Scientist: The target is a Burkholderiales cellulose synthase, possibly a single domain: MNIIGHIQAFGEKLAVVEQHARGFTRYDCVSENGEPWGTLSKILPGVKLAPGEVLIKTYSENEPFRQPLLDSGLFEDTGRRVPSGFIDLEVWRRRQ

The starting binder is a nanobody, numbered sequentially rather than by an antibody scheme: EVQLVESGGGLVQAGGSLRLSCVASGITLDENILAWYRQPPGNERDWVATIAGDLSLYADSVKGRFTVSRDNAKNTLYLQMNSLEPEDTATYYCWDQETKIWGQGTLVTVSS

Backbone model:
Amino acid sequence: MNIIGHIQAFGEKLAVVEQHARGFTRYDCVSENGEPWGTLSKILPGVKLAPGEVLIKTYSENEPFRQPLLDSGLFEDTGRRVPSGFIDLEVWRRRQ
Amino acid sequence: EVQLVESGGGLVQAGGSLRLSCVASGITLDENILAWYRQPPGNERDWVATIAGDLSLYADSVKGRFTVSRDNAKNTLYLQMNSLEPEDTATYYCWDQETKIWGQGTLVTVSS
């Protein structure tokens, strides 16, 4: 589990947390003190992803995270989208 | 169905200790960011502690007194509460960040 950077969202400085477990990588936001703010990623085992790619939730309560995450330089949007129910998940790539 | 069930609450004297448990079903806790919150009587829910992988983080009011941990084999989150004060009286909830599911809570009452 690593803090890979910070963003400004909801009027707060939030840490972006990366965790590798069971063959998957996930991303979450917590406050500087550690209060949970949201899960950024979605794990769908049946979806083929290249190394370093991740499915990002950008809808509903996650909408305010989207632009700050892209502005942070931690990720790039690959342009690929994956359907999940009535919404699309975005395929992003972790930089560096 | 995803469920979180807290237990271990009760009445304890100031200076005492309690260990709370939160058993999960329908999800595997070992990868999730998990937290304890508490709601004092007549007040809003307050963040207490977070566990993320090997990292444990605490609200200032409980640092040094409370320890969060997990047992992945039992799919259980724990909160060890030491040096309890009357101000720690609350219903304690576990929470999973990914699913946004709350448990039903377990009441801790700390008497002077």

Where do they meet?

Colleague: All three CDRs and the binder's framework Tyr37 and Trp47 meet target strands carrying Gln19, Arg26 and Asp28, along with nearby loops, including Asn33 to Pro36. The structures and binding changes are all computed predictions, not measurements. Each candidate builds on the current lead, and only improvements carry forward.

Scientist: So if I introduce p.Asn32Asp in the binder, does binding go down?

Colleague: No, predicted binding holds steady. This CDR1 residue trades a hydrogen bond with the target's Arg26 for a salt bridge, with no apparent benefit, so Asn32 stays.

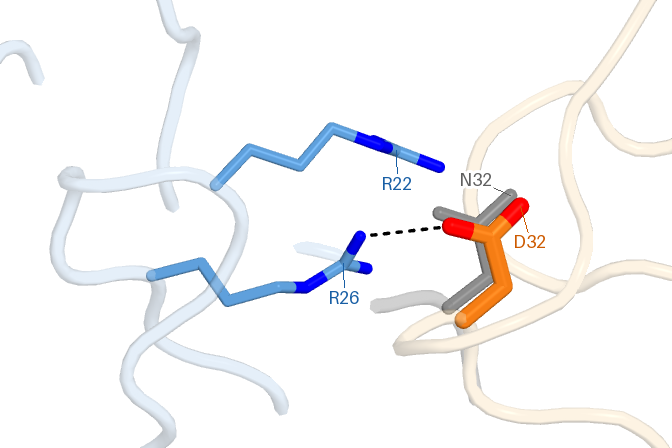
The p.Asn32Asp swap, with the old side chain gray, the new one orange, and target Arg22 and Arg26 blue. Each close-up shows one of several predicted models, with close polar atoms joined by dashes; the description keeps to bonds found in a majority of the models.

Scientist: Is the p.Ala35Tyr variant a weaker or stronger partner?

Colleague: Far weaker, by prediction. Alanine in CDR1 rests against the target's Pro36, whereas tyrosine cannot be placed reliably. Its ring probably lacks room.

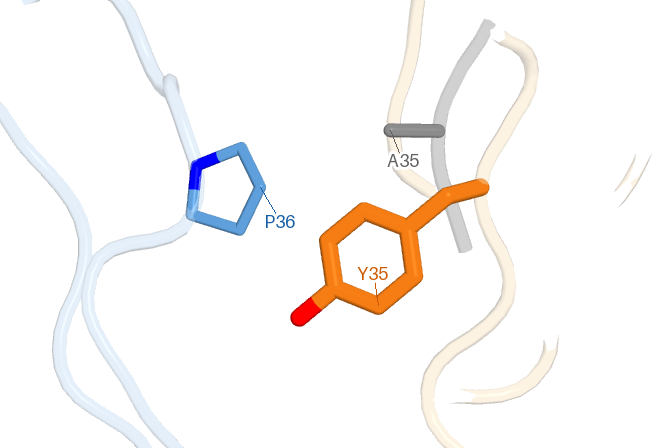
The p.Ala35Tyr swap beside target Pro36.

Scientist: True or false: compared with the current lead, p.Leu57Phe changes binding very little.

Colleague: False; modelled binding improves, and Phe57 carries forward. Leucine in CDR2 touches the target's Gly34, while phenylalanine also reaches Asn33. Covering more of that loop may explain the gain.

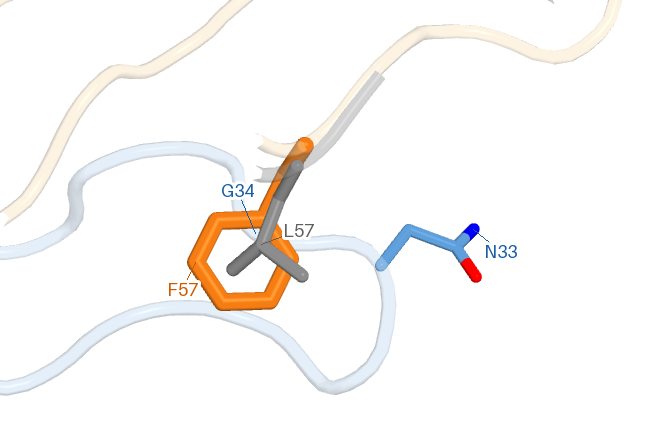
The p.Leu57Phe swap with target Asn33 and Gly34.

Scientist: With p.Ile33Ser and p.Glu98Pro, should we expect improvement?

Colleague: No, expect a large decline. Serine replaces packing against target Asp28 and Pro36 with hydrogen bonds to Arg26 and Asp28. In CDR3, proline, lacking both charge and a backbone NH, loses the salt bridge to target Arg26 and the backbone hydrogen bond to Thr39. The binder's neighbouring Gln97 also loses hydrogen bonds. Either swap could be responsible.

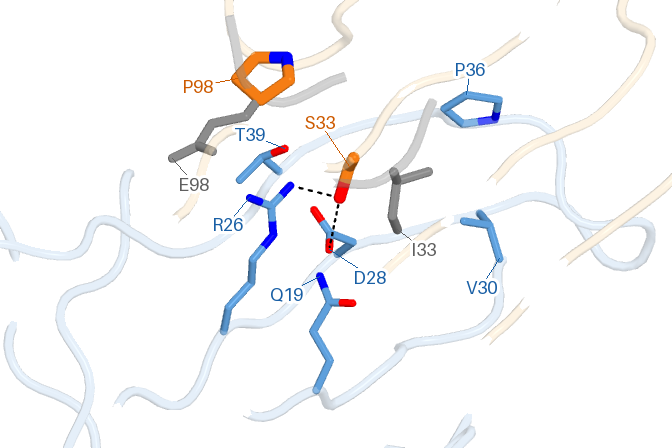
The p.Ile33Ser and p.Glu98Pro swaps with target Arg26, Asp28, Pro36 and Thr39.

Scientist: If I introduce p.Asn32Lys and p.Glu98Arg, does binding go down?

Colleague: Yes, it is predicted to drop sharply. In the current lead, Asn32 only grazes the target's Arg26, while Glu98 forms a salt bridge with it. Both swaps put positive charge near that arginine, and repulsion likely outweighs Arg98's new bridge to target Asp28.

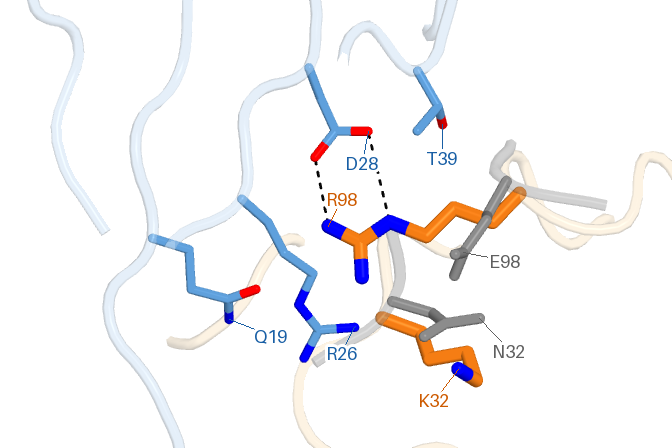
The p.Asn32Lys and p.Glu98Arg swaps with target Arg26, Asp28 and Thr39.

Scientist: Does p.Thr28Ile with p.Thr50Ser make a weaker or stronger partner?

Colleague: Weaker, the prediction says. Position 28 in CDR1 has no lasting target contact either way. In CDR2, serine keeps threonine's hydrogen bond to the target's Gly34 backbone and adds contact with Pro36. These contacts don't explain the decline.

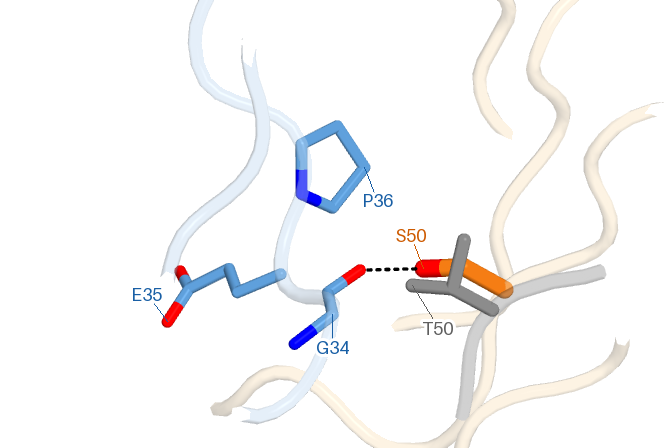
The p.Thr50Ser swap beside target Gly34, Glu35 and Pro36.

Scientist: True or false: p.Asp30Tyr with p.Glu31His changes binding very little.

Colleague: True, as computed. In CDR1, tyrosine lies against the target's Arg22, which Asp30 only brushes. Histidine loses glutamate's packing and salt bridge with Arg22, but keeps the backbone hydrogen bond to target Gln19 and contact with Ala21. Gain and loss may cancel.

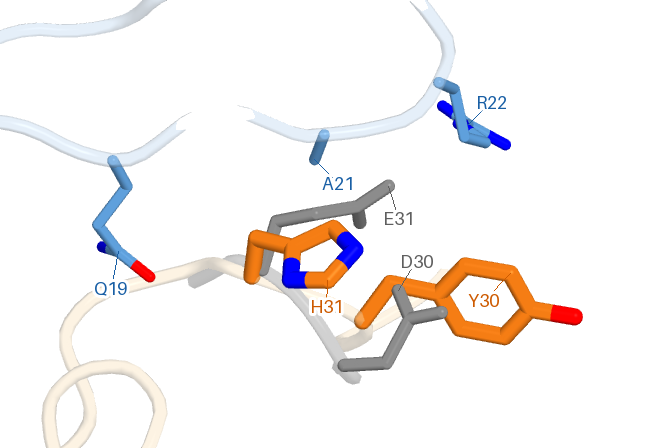
The p.Asp30Tyr and p.Glu31His swaps with target Gln19, Ala21 and Arg22.

Scientist: Should we expect p.Asp30His with p.Asn32Thr to improve the binder?

Colleague: No, expect no meaningful change. The old residues skim target Arg22 and Arg26 respectively; histidine skims Gln19, and threonine both Gln19 and Arg26. Such marginal contacts probably contribute little.

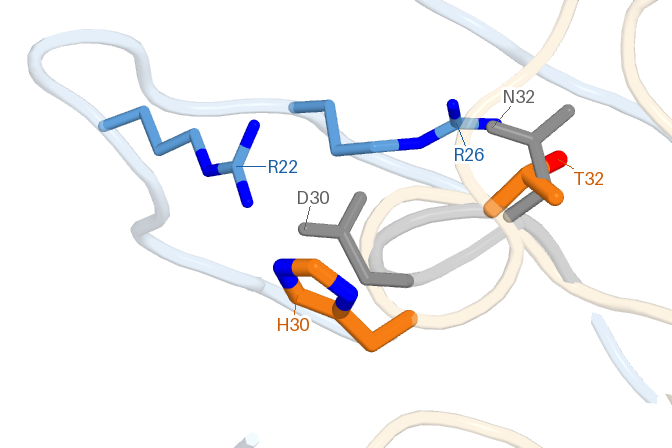
The p.Asp30His and p.Asn32Thr swaps with target Arg22 and Arg26.

Scientist: So if I introduce p.Glu31Ile and p.Leu55Met, does binding go down?

Colleague: No, predicted binding goes up, and this candidate becomes the current lead. Isoleucine gives up the salt bridge to target Arg22 but retains the Gln19 hydrogen bond and Ala21 packing. Methionine in CDR2 sits against the target's Met1, as leucine does. No new contact explains the gain, and neither swap can claim it alone.

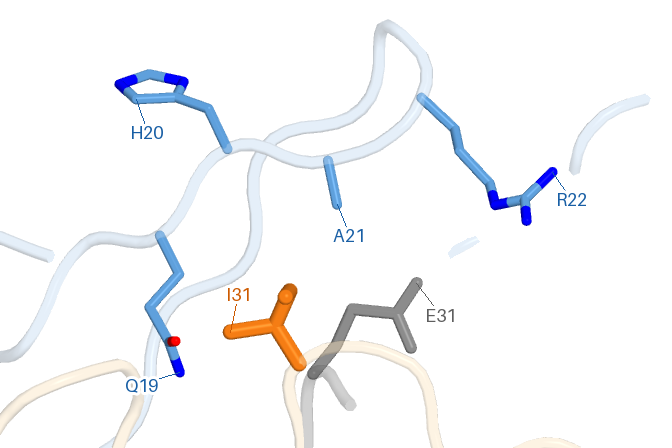
The p.Glu31Ile swap with target Gln19, Ala21 and Arg22.

Scientist: Is the candidate with p.Ala52Ile and p.Lys100Arg weaker or stronger?

Colleague: Stronger, as modelled, so both carry forward. Alanine in CDR2 hardly reaches the target, whereas isoleucine nestles against its Met1 and Val30. Arginine in CDR3 preserves lysine's packing and salt bridge with target Glu61. Added hydrophobic contact plausibly helps, although the swaps aren't separated and the binder's Asn32 and Gly53 lose hydrogen bonds.

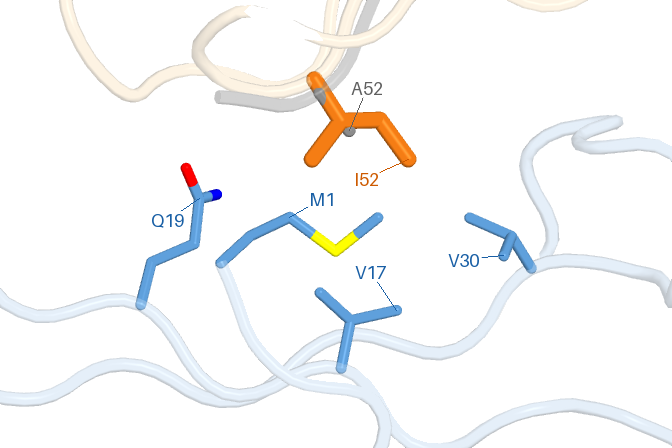
The p.Ala52Ile swap with target Met1, Val17, Gln19 and Val30.

Scientist: True or false: p.Thr50Leu with p.Glu98Gln changes binding very little.

Colleague: False; computed binding deteriorates greatly. Leucine touches target Val30, Gly34 and Pro36 but has no hydroxyl to bond with the Gly34 backbone. Glutamine keeps the contacts with target Thr39 but reduces the Arg26 salt bridge to a hydrogen bond. Either polar loss could matter.

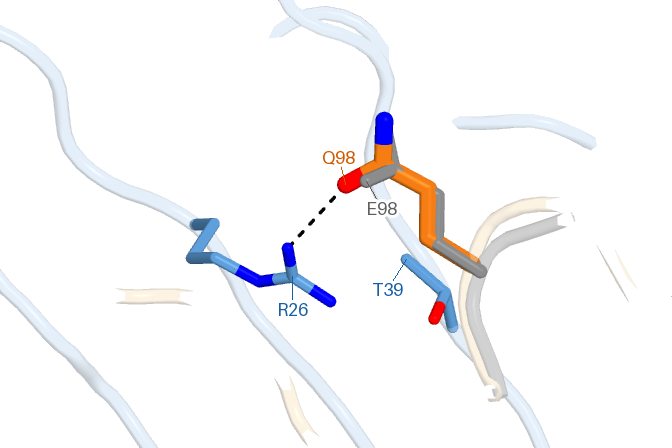
The p.Glu98Gln swap beside target Arg26 and Thr39.

Scientist: If we introduce p.Ile31Asp and p.Ile33Val, should the binder improve?

Colleague: Yes, improvement is expected, and both join the current lead. Aspartate keeps isoleucine's contacts with target Gln19, Ala21 and Arg26 while restoring a salt bridge to Arg22. Valine touches target Asp28 and Pro36, where isoleucine now meets only Asp28. The binder's Asn32 and Tyr37 also regain hydrogen bonds. Charge pairing and better fit may both contribute.

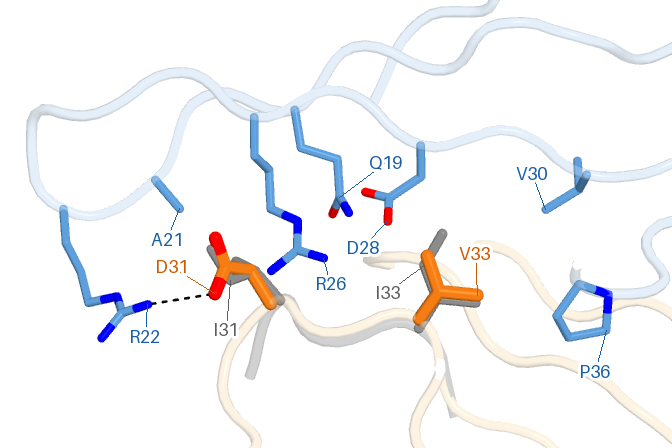
The p.Ile31Asp and p.Ile33Val swaps with target Arg22, Arg26, Asp28 and Pro36.

Scientist: If I introduce p.Ala35Val, does binding go down?

Colleague: Yes, predicted binding drops. Valine still touches target Pro36, but other contacts disappear, including binder Tyr37's hydrogen bond to target Glu35. As with tyrosine here, extra bulk seems to disturb the fit.

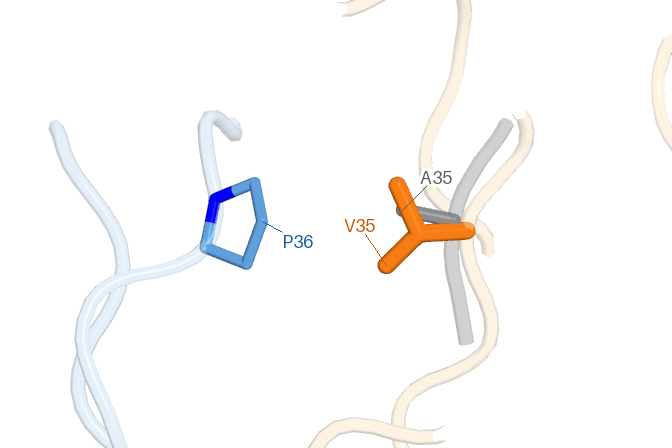
The p.Ala35Val swap beside target Pro36.

Scientist: Does p.Asp31Ile with p.Gln97Trp give a weaker or stronger partner?

Colleague: Much weaker, by prediction. Gln97 in CDR3 hydrogen-bonds to target Asp28 and the backbone of Cys29, Trp37 and Gly38; tryptophan merely leans on Pro36. Isoleucine loses the bonds to target Gln19 and Arg22. Since an earlier lead carries Ile31, I suspect the lost glutamine network matters more, though it isn't isolated.

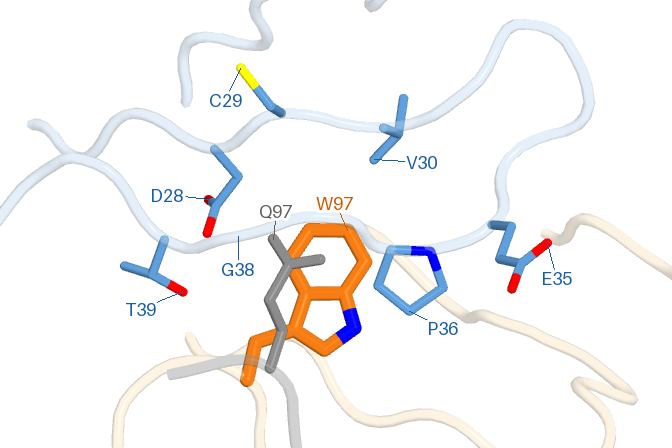
The p.Gln97Trp swap with target Asp28, Cys29, Pro36 and Gly38.

Scientist: True or false: p.Gly53Ala with p.Tyr58Phe changes binding very little.

Colleague: True, as modelled. In CDR2, alanine exchanges glycine's backbone hydrogen bond to target Gln19 for contact with Met1, perhaps an even trade. Either ring at position 58 only brushes target Asn33.

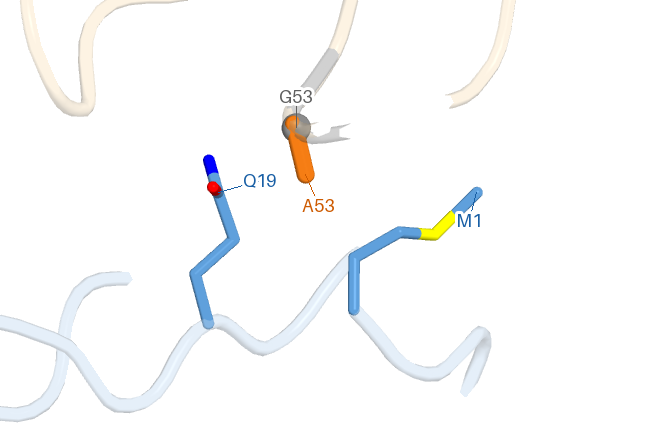
The p.Gly53Ala swap with target Met1 and Gln19.

Scientist: Should we expect improvement from p.Met55Val with p.Phe57Gln?

Colleague: No, expect about the same binding, so the current lead stays. Valine maintains methionine's contact with target Met1. Glutamine loses phenylalanine's contact with Met1 but still covers target Asn33 and Gly34, suggesting that reach matters more here than aromaticity.

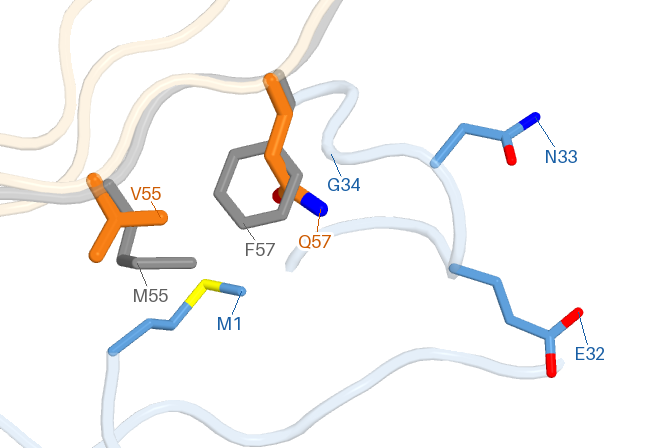
The p.Met55Val and p.Phe57Gln swaps with target Met1, Asn33 and Gly34.

Scientist: Which design comes out best overall?

Colleague: The one carrying p.Glu31Asp, p.Ile33Val, p.Ala52Ile, p.Leu55Met, p.Leu57Phe and p.Lys100Arg. It has a confidently modelled interface and is predicted to bind far better than the start: EVQLVESGGGLVQAGGSLRLSCVASGITLDDNVLAWYRQPPGNERDWVATIIGDMSFYADSVKGRFTVSRDNAKNTLYLQMNSLEPEDTATYYCWDQETRIWGQGTLVTVSS

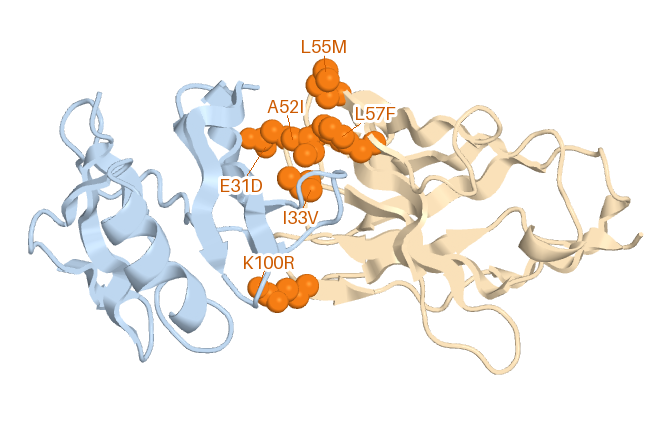
The whole final complex, with the target pale blue, the binder pale orange, and side chains that differ from the start as orange spheres.

Scientist: What does this target want from a binder?

Colleague: The predictions favor polar anchors in CDR3: Gln97 bonding to target Asp28 and nearby backbone, acidic Glu98 facing target Arg26, and a positive residue at 100 facing target Glu61. Around the target's Gly34 and Pro36, they favor a small Ala35, a compact hydrophobic residue at 33 and a hydrogen-bonding Thr50, alongside the binder's unvaried Tyr37, Trp47 and Trp95.

They also favor Asp31 near target Arg22, hydrophobic residues at 52 and 55 against target Met1, and a side chain at 57 that reaches target Asn33. Binder positions 30, 53 and 58 look tolerant of the swaps tried.

They argue against bulk at binder position 35, positive charge near target Arg26, and sacrificing the polar bonds at 50, 97 or 98. Most of these preferences come from paired swaps, so individual contributions remain inferences.